Mutating a nanobody against a RelE/ParE family toxin

The surface this nanobody covers consists of an exposed β-strand and the helices beside it, on a type II toxin-antitoxin system RelE/ParE family toxin from Eubacteriales. It offers backbone groups for hydrogen bonding and a stretch of nonpolar side chains bordered by charged ones. All structures and binding effects described here are computed, and none has been tested by experiment.

Target sequence: MSEREQYRLVISKRAAFQLRNHAVFAARLEERLAQRLMSDFQNAAEALTRMPFQAPYFDSDILPRKVYRKLLFGKRYLMLYKVQGQTIYIEFVADCRQDDTWLLQ

Starting nanobody: ELQLVESGGGLVQAGGSLTVSCAASGDVSRIQDIGWSRQAPGKERELVAEILLGRVTLYADTVKGRFTISRDNAKNTLYLQMNSLKPEDTAMYYCAASLNVLSPEPSHWGQGTQVTVSG

Backbone model:
Amino acid sequence: MSEREQYRLVISKRAAFQLRNHAVFAARLEERLAQRLMSDFQNAAEALTRMPFQAPYFDSDILPRKVYRKLLFGKRYLMLYKVQGQTIYIEFVADCRQDDTWLLQ
Amino acid sequence: ELQLVESGGGLVQAGGSLTVSCAASGDVSRIQDIGWSRQAPGKERELVAEILLGRVTLYADTVKGRFTISRDNAKNTLYLQMNSLKPEDTAMYYCAASLNVLSPEPSHWGQGTQVTVSG
Repeated sequence: MSEREQYRLVISKRAAFQLRNHAVFAARLEERLAQRLMSDFQNAAEALTRMPFQAPYFDSDILPRKVYRKLLFGKRYLMLYKVQGQTIYIEFVADCRQDDTWLLQ
Repeated sequence: ELQLVESGGGLVQAGGSLTVSCAASGDVSRIQDIGWSRQAPGKERELVAEILLGRVTLYADTVKGRFTISRDNAKNTLYLQMNSLKPEDTAMYYCAASLNVLSPEPSHWGQGTQVTVSG
């Protein structure tokens, strides 16, 4: 039995709020876009349980180096996560077309 | 129709452990998010822990590291394992579910199970 199937996915309050805000904004344009965003997030998070180290490190002047990894999903969004033990902590969800001000939220 | 029934509450000493359960029945396939909220006397109901999109867990800051939410899909049962309990954890614990990913609040609630932490 594969140990990668036992990785836990934990999302921070901030990341969950960001995800839902992006979905609400998308739904104002078209409800189908919000449904796709949530599906793309779910699929990306599931892929992390199989390959938790797949994404490269995210480097910034704000966050610690070599701690957070950046995973793109849905062509327009990214999540920042870290792996500690058997747990994947999703800490941010942002729109790739925005500057890095979401790191200060 | 989706129904949620909590059980497992009781009296426990501070520092002790307790698991509460939530049995889901009916339209369980429609659940998007499901979790635990609690309400202490004279306080507002607060989210304790939640499983979003059937996969990703969220915890309130006050319970991180002490509480663990889990789900048995074969039994349609949600669990909250509570360790290192404090008197401040005393509350009525409610199982709650959302059927819409855009809704910030649950639409379906159980009757609650009382957890009392003494000492």

Residues are numbered sequentially along each chain, not by an antibody scheme. In the starting model, the nanobody's CDR2 lies along the target strand at Leu9 and Ile11 and reaches the helix carrying Met38, Phe41, Gln42 and Glu46. In CDR3, Val101 touches target Met38, and Leu102 meets target Ala23, Val24 and Ala34. Binder Asp33 and Glu50 form salt bridges with target Arg20. Each variant is made from the running best, initially this design, and compared with it.

Variant 1. Val56Tyr enlarges a CDR2 valine that rests against target Leu9 and Ile11. As I read the prediction, this is a large loss for binding. The model cannot place the nanobody with confidence, so there are no new contacts to interpret. The interface as it stands may have trouble accommodating tyrosine. The starting design remains the running best.

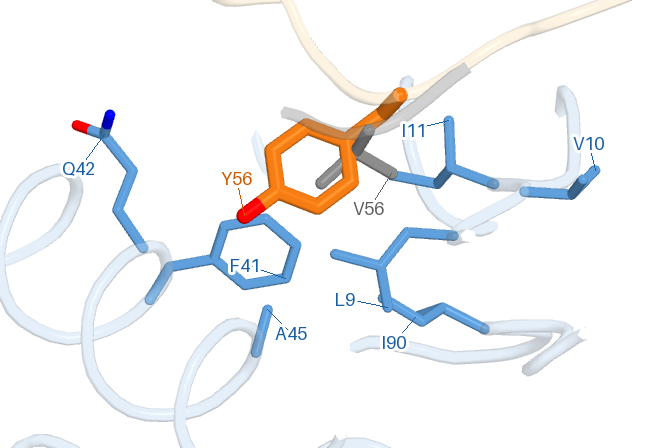
Val56Tyr, with the old side chain in gray, the new one in orange, and target residues including Leu9, Ile11 and Phe41 in blue. Only one of the repeated predictions is pictured each time, with dashes for its possible hydrogen bonds; the discussion ignores those that don't recur across predictions.

Variant 2. Thr57Leu changes a CDR2 residue that pairs its backbone with target Leu9 and Ile11 and also hydrogen-bonds to the Leu9 backbone through its side chain. Due to Thr57Leu, the modelled interaction is greatly reinforced. Leucine gives up the side-chain hydrogen bond, keeps the backbone pairing and adds contact with target Val10. Covering that nonpolar neighbour probably steadies the paired strands. This variant becomes the running best.

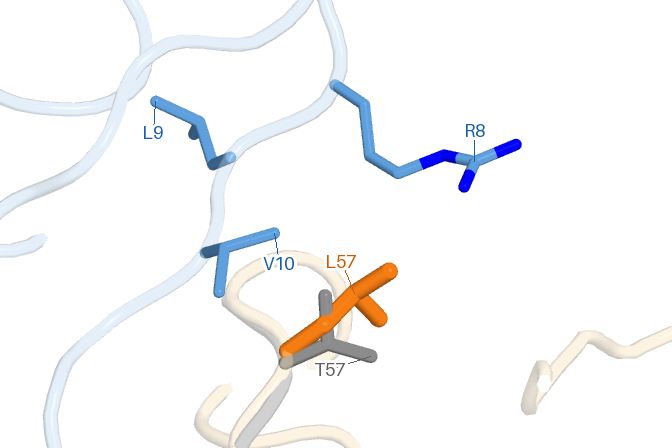
Thr57Leu beside target Arg8, Leu9 and Val10.

Variant 3. Val56Tyr is now made alongside Leu57, where the valine still touches target Leu9 and Ile11. The computed call is that binding is about unchanged. Tyrosine keeps those contacts and reaches target Phe41, Gln42, Ala45 and Ile90, while binder Leu102 picks up target Val24. However, binder Leu53 loses target Met38 and Phe41 and its backbone hydrogen bond to Gln42. These losses, and perhaps the cost of burying a hydroxyl, may offset the gains. The mutation is not kept, but the contrast with variant 1 shows how much an effect can depend on a neighbour.

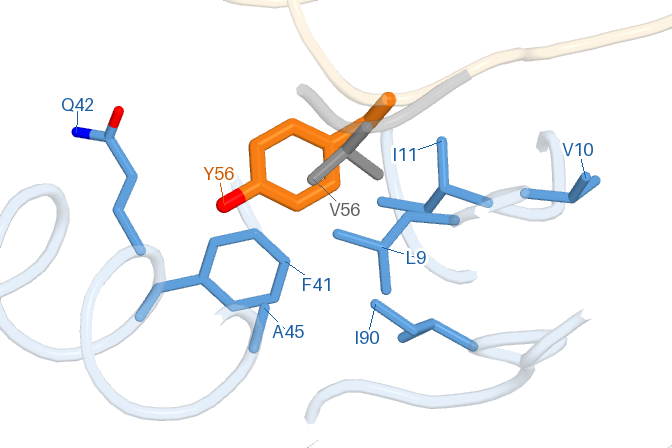
Val56Tyr among target Leu9, Ile11, Phe41, Gln42, Ala45 and Ile90.

Variant 4. Leu53Thr shortens a CDR2 residue that lies against target Met38, Phe41 and Gln42 and makes a backbone hydrogen bond to Gln42. For this variant, predicted affinity falls relative to the running best. Threonine retains only the packing against Gln42, although binder Val56 now touches target Phe41 and binder Leu102 touches target Val24. A smaller, more polar side chain probably covers this helix less well. Leu53 stays.

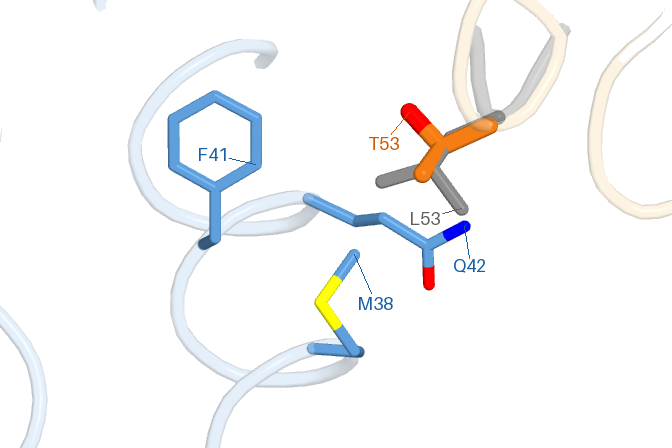
Leu53Thr with target Met38, Phe41 and Gln42.

Variant 5. Asp33His replaces a CDR1 aspartate that pairs with target Arg20 in the starting model but has no consistent target contact in the running best. Binding after Asp33His is predicted to be weaker. Histidine finds no regular partner either, and binder Pro104 gains contact with Arg20. The contacts do not explain the loss, though removing a negative charge that could attract the arginine may contribute. Asp33 is retained.

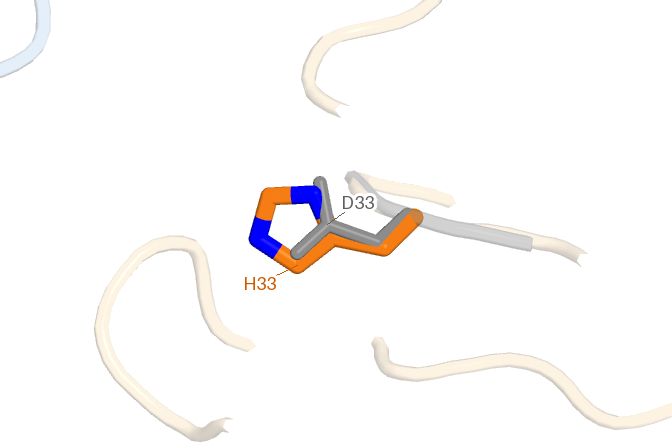
Asp33His, with no target residue near enough to be drawn.

Variant 6. Leu58Trp puts a large aromatic group in place of a CDR2 leucine that sits against target Ile11 and Lys13. The way I see it, this is a large predicted loss for binding. No reliable bound arrangement emerges. One possibility is that the rigid indole cannot fit where leucine does without disturbing the adjacent strand pairing. The mutation is dropped.

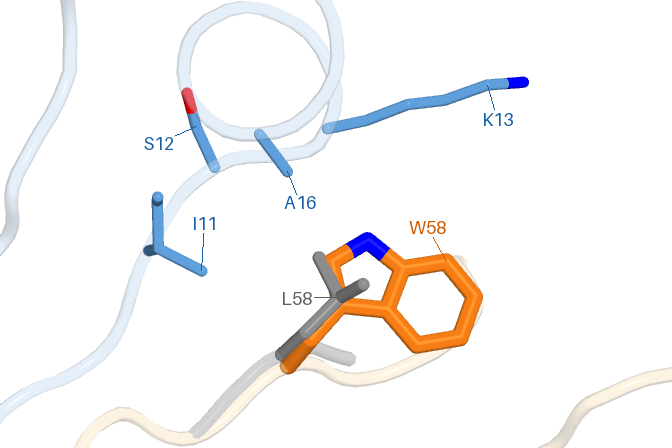
Leu58Trp near target Ile11, Ser12, Lys13 and Ala16.

Variant 7. Arg55Thr replaces a CDR2 arginine that touches target Leu9, forms a salt bridge with Glu46 and hydrogen-bonds to Thr49. Due to Arg55Thr, the modelled interaction is undermined. Threonine rests against Glu46 but makes none of the arginine's interactions. The position seems to benefit from both length and charge, since arginine can lie along a nonpolar residue while pairing its tip with an acid. Arg55 stays.

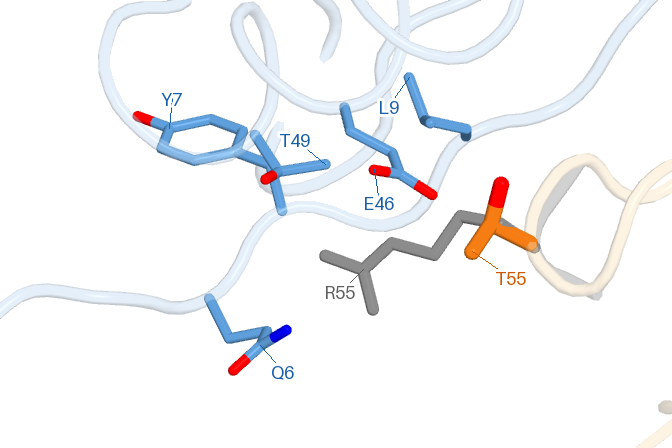
Arg55Thr with target residues including Leu9, Glu46 and Thr49.

Variant 8. Val56Phe introduces an aromatic ring where the binder's valine contacts target Leu9 and Ile11. The computed call is improved binding relative to the running best. Phenylalanine keeps those contacts and extends to target Phe41, Gln42, Ala45 and Ile90. Binder Leu53 loses target Phe41 and the hydrogen bond to Gln42, while binder Leu102 exchanges target Ala34 for Val24. Tyrosine reaches the same pocket without a net benefit, so the advantage may come from having no hydroxyl to bury, or from Leu53 staying on target Met38. Thr57Leu + Val56Phe becomes the running best.

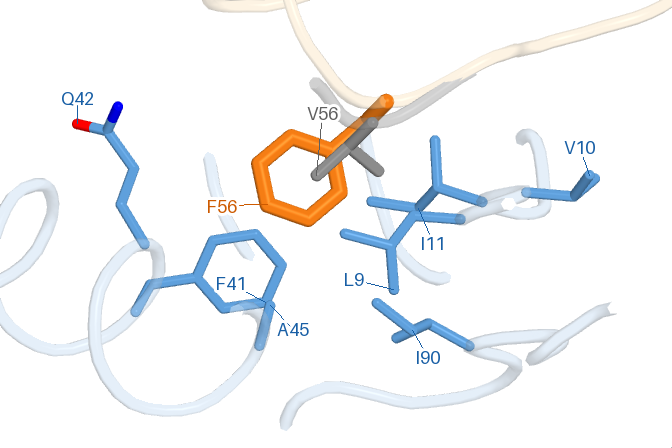
Val56Phe among target Leu9, Ile11, Phe41, Gln42, Ala45 and Ile90.

Variant 9. Leu57Lys places a positive charge at the binder position that covers target Val10 and pairs with the backbone of Leu9 and Ile11. For the Leu57Lys variant, predicted affinity falls. The backbone hydrogen bonds survive, but the Val10 contact disappears. Lysine gains nothing in exchange, and nearby target Arg8 may repel it. Leu57 is kept.

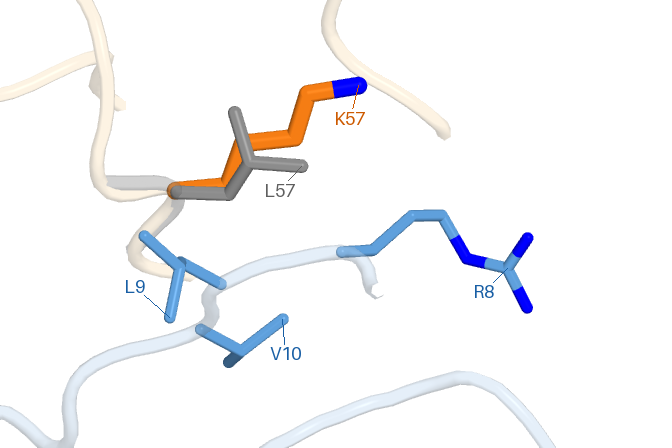
Leu57Lys beside target Arg8, Leu9 and Val10.

Variant 10. Leu102Thr puts a smaller, more polar residue where CDR3 meets target Ala23 and Val24. Binding after Leu102Thr is expected to be about the same. Threonine maintains those contacts. Elsewhere, binder Asp33 and Glu50 form salt bridges with target Arg20 and binder Leu52 touches target Ile11, while binder Leu53 loses target Met38. The shorter side chain may suffice here, or these shifts may balance out. The running best keeps Leu102.

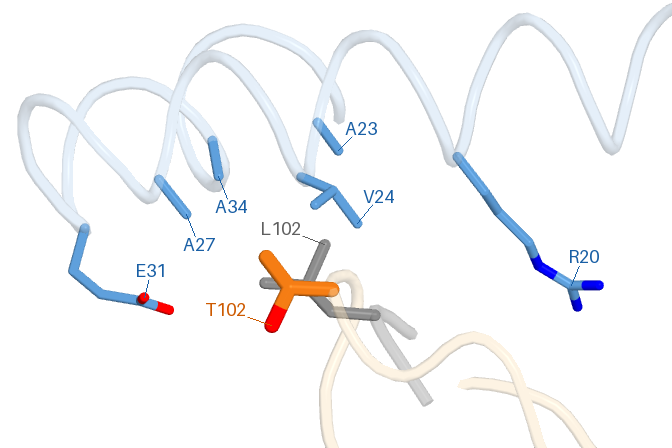
Leu102Thr with target residues including Arg20, Ala23, Val24 and Ala34.

Variant 11. Pro104Gly exchanges a rigid CDR3 residue that only grazes target Arg20 for a flexible one. I read the prediction as a non-event for binding. Glycine has similarly marginal contact with Arg20, which suggests that neither the proline ring nor its stiffness contributes much to this interface. The mutation is not carried forward.

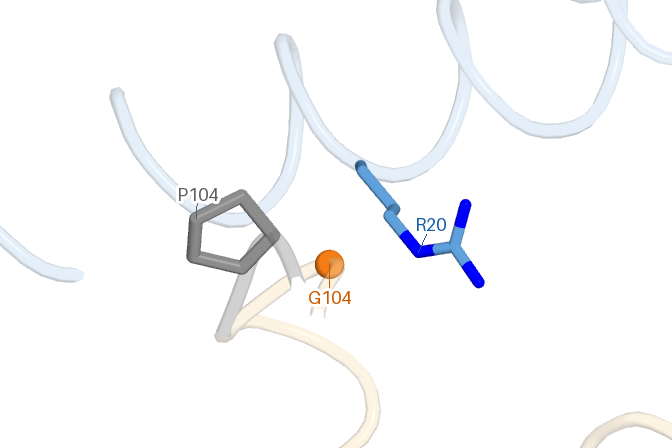
Pro104Gly near target Arg20.

Variant 12. Ser107Asp adds a negative charge at a CDR3 position with no persistent target contact. With Ser107Asp, the modelled interaction is essentially undisturbed. Aspartate also lacks a partner and is probably too far from the target for its charge to matter. Ser107 remains.

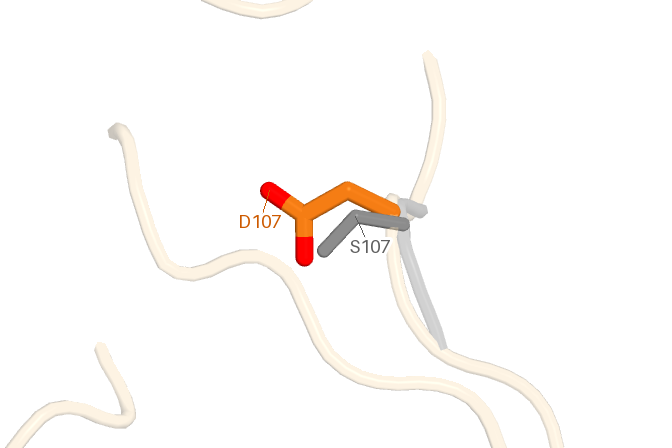
Ser107Asp, with no target residue within drawing distance.

Variant 13. Leu57Gln puts a neutral amide in place of the binder leucine that touches target Val10 and pairs with Leu9 and Ile11. The computed call is roughly unchanged binding. Glutamine preserves the backbone pairing and the Val10 contact, and adds a hydrogen bond to target Arg8. That bond may only repay the cost of drawing a polar group away from water, so an extra contact need not bring a net gain. Leu57 stays.

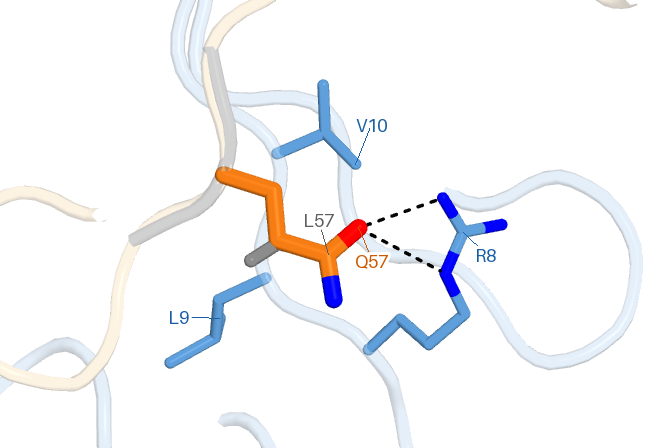
Leu57Gln alongside target Arg8, Leu9 and Val10.

Variant 14. Leu58Asn swaps the binder leucine lying against target Ile11 and Lys13 for a polar residue with similar branching. For this variant, predicted affinity falls sharply. Asparagine merely brushes target Ile11, Ser12 and Lys13, and a new backbone hydrogen bond from binder Val101 to target Arg20 does not compensate. The likely cause is lost nonpolar contact with Ile11 and the hydrocarbon part of Lys13. Leu58 is retained.

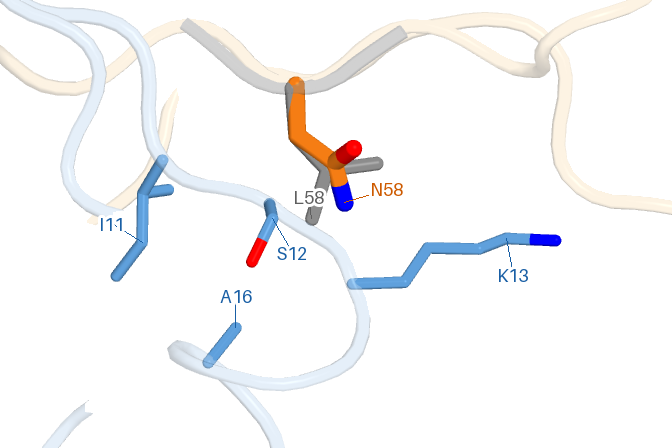
Leu58Asn with target Ile11, Ser12, Lys13 and Ala16.

Variant 15. Leu58Val shortens the same binder side chain on target Ile11 and Lys13 while keeping it nonpolar. Binding after Leu58Val is predicted to be weaker. Valine still meets Lys13 but no longer reaches Ile11. The loss is milder than with asparagine, suggesting that nonpolar character does part of the work and leucine's length and shape do the rest. The running best is unchanged.

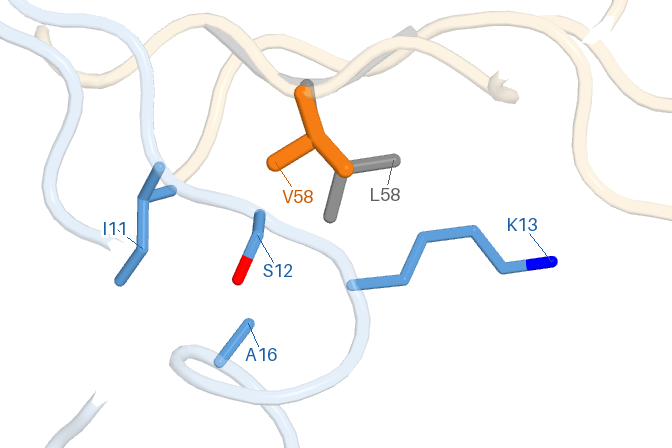
Leu58Val beside target Ile11, Ser12, Lys13 and Ala16.

Variant 16. Ser103Tyr enlarges a CDR3 residue that has only glancing contact with target Arg20. As I see it, the mutation makes little difference to predicted binding. Tyrosine establishes no lasting target contact, although neighbouring binder Pro104 settles against Arg20. An aromatic ring probably offers little without a surface to cover. Ser103 stays.

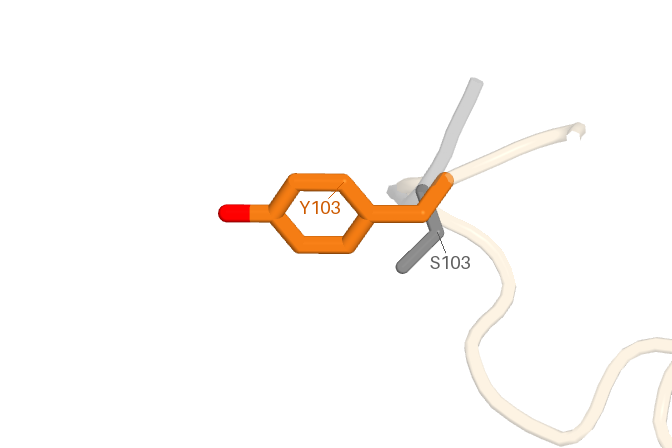
Ser103Tyr, with no target residue close enough to appear.

Variant 17. Leu57Asp brings a negative charge to the binder position that rests on target Val10 and pairs with Leu9 and Ile11. With Leu57Asp, the computed strength of the interaction is about the same. Aspartate keeps the backbone pairing, loses Val10 and forms a salt bridge with target Arg8. The bridge plausibly replaces the lost packing, which lysine, with the opposite charge, cannot do. The running best keeps Leu57.

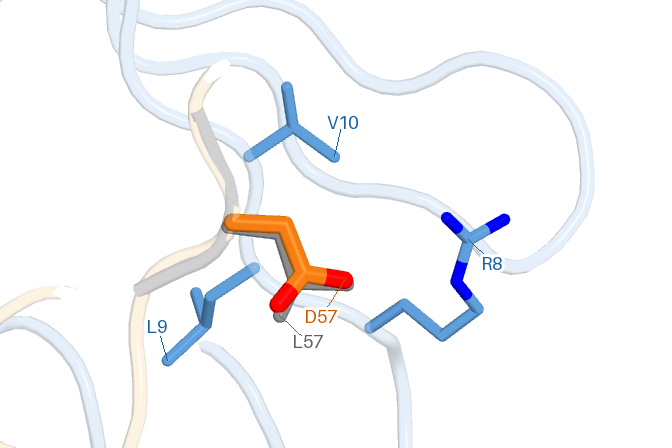
Leu57Asp next to target Arg8, Leu9 and Val10.

Variant 18. Leu58Asp introduces an acid where the binder's leucine contacts target Ile11 and Lys13. The computed call is severely weakened binding. The complex is too uncertain to assign contacts. In keeping with the asparagine result, this site probably needs nonpolar packing, and a nearby lysine does not guarantee a useful salt bridge. The mutation is discarded.

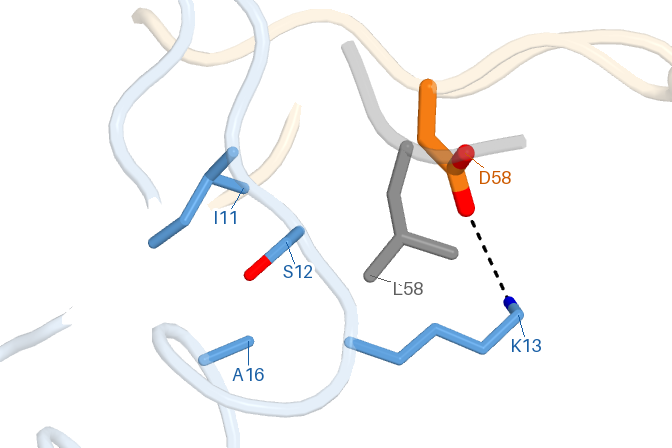
Leu58Asp near target Ile11, Ser12, Lys13 and Ala16.

The best design overall is Val56Phe + Thr57Leu. Its interface is modelled with confidence, and it is predicted to bind far better than the starting nanobody.

Final sequence: ELQLVESGGGLVQAGGSLTVSCAASGDVSRIQDIGWSRQAPGKERELVAEILLGRFLLYADTVKGRFTISRDNAKNTLYLQMNSLKPEDTAMYYCAASLNVLSPEPSHWGQGTQVTVSG

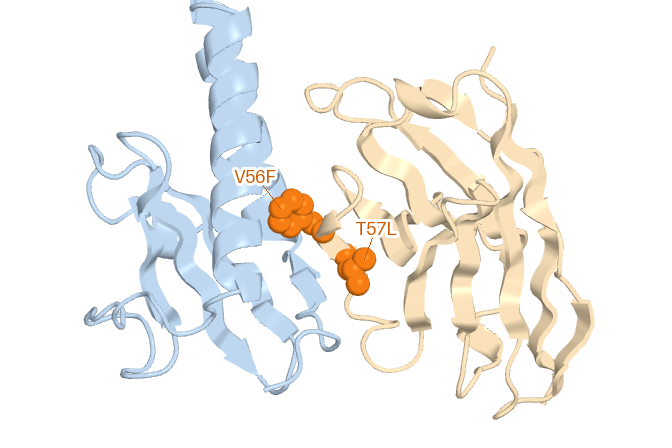
The whole final complex, with the target in pale blue, the binder in pale orange, and the Val56Phe and Thr57Leu side chains as orange spheres.

Against this target, the predictions favor an interface built around CDR2, with the backbone of binder position 57 paired to target Leu9 and Ile11. The side chain there does best when it also engages target Val10 or Arg8. Leucine, glutamine and aspartate serve about equally, whereas threonine and lysine fare worse. With Leu57 in place, position 56 favors phenylalanine over valine or tyrosine in the largely nonpolar pocket between strand and helix.

Around that core, the predictions favor leucine at binder position 58 for target Ile11 and Lys13, leucine at 53 for target Met38 and Gln42, and arginine at 55 for target Glu46. Position 58 is especially demanding: valine weakens predicted binding, and tryptophan, asparagine and aspartate weaken it much more. Threonine at 53 or 55 is also best avoided, as is histidine in place of Asp33, although the reason for the latter is unclear. In CDR3, Val101 and Leu102 add contact with the target helices, but the mutations tried at 102, 103, 104 and 107 leave predicted binding about level.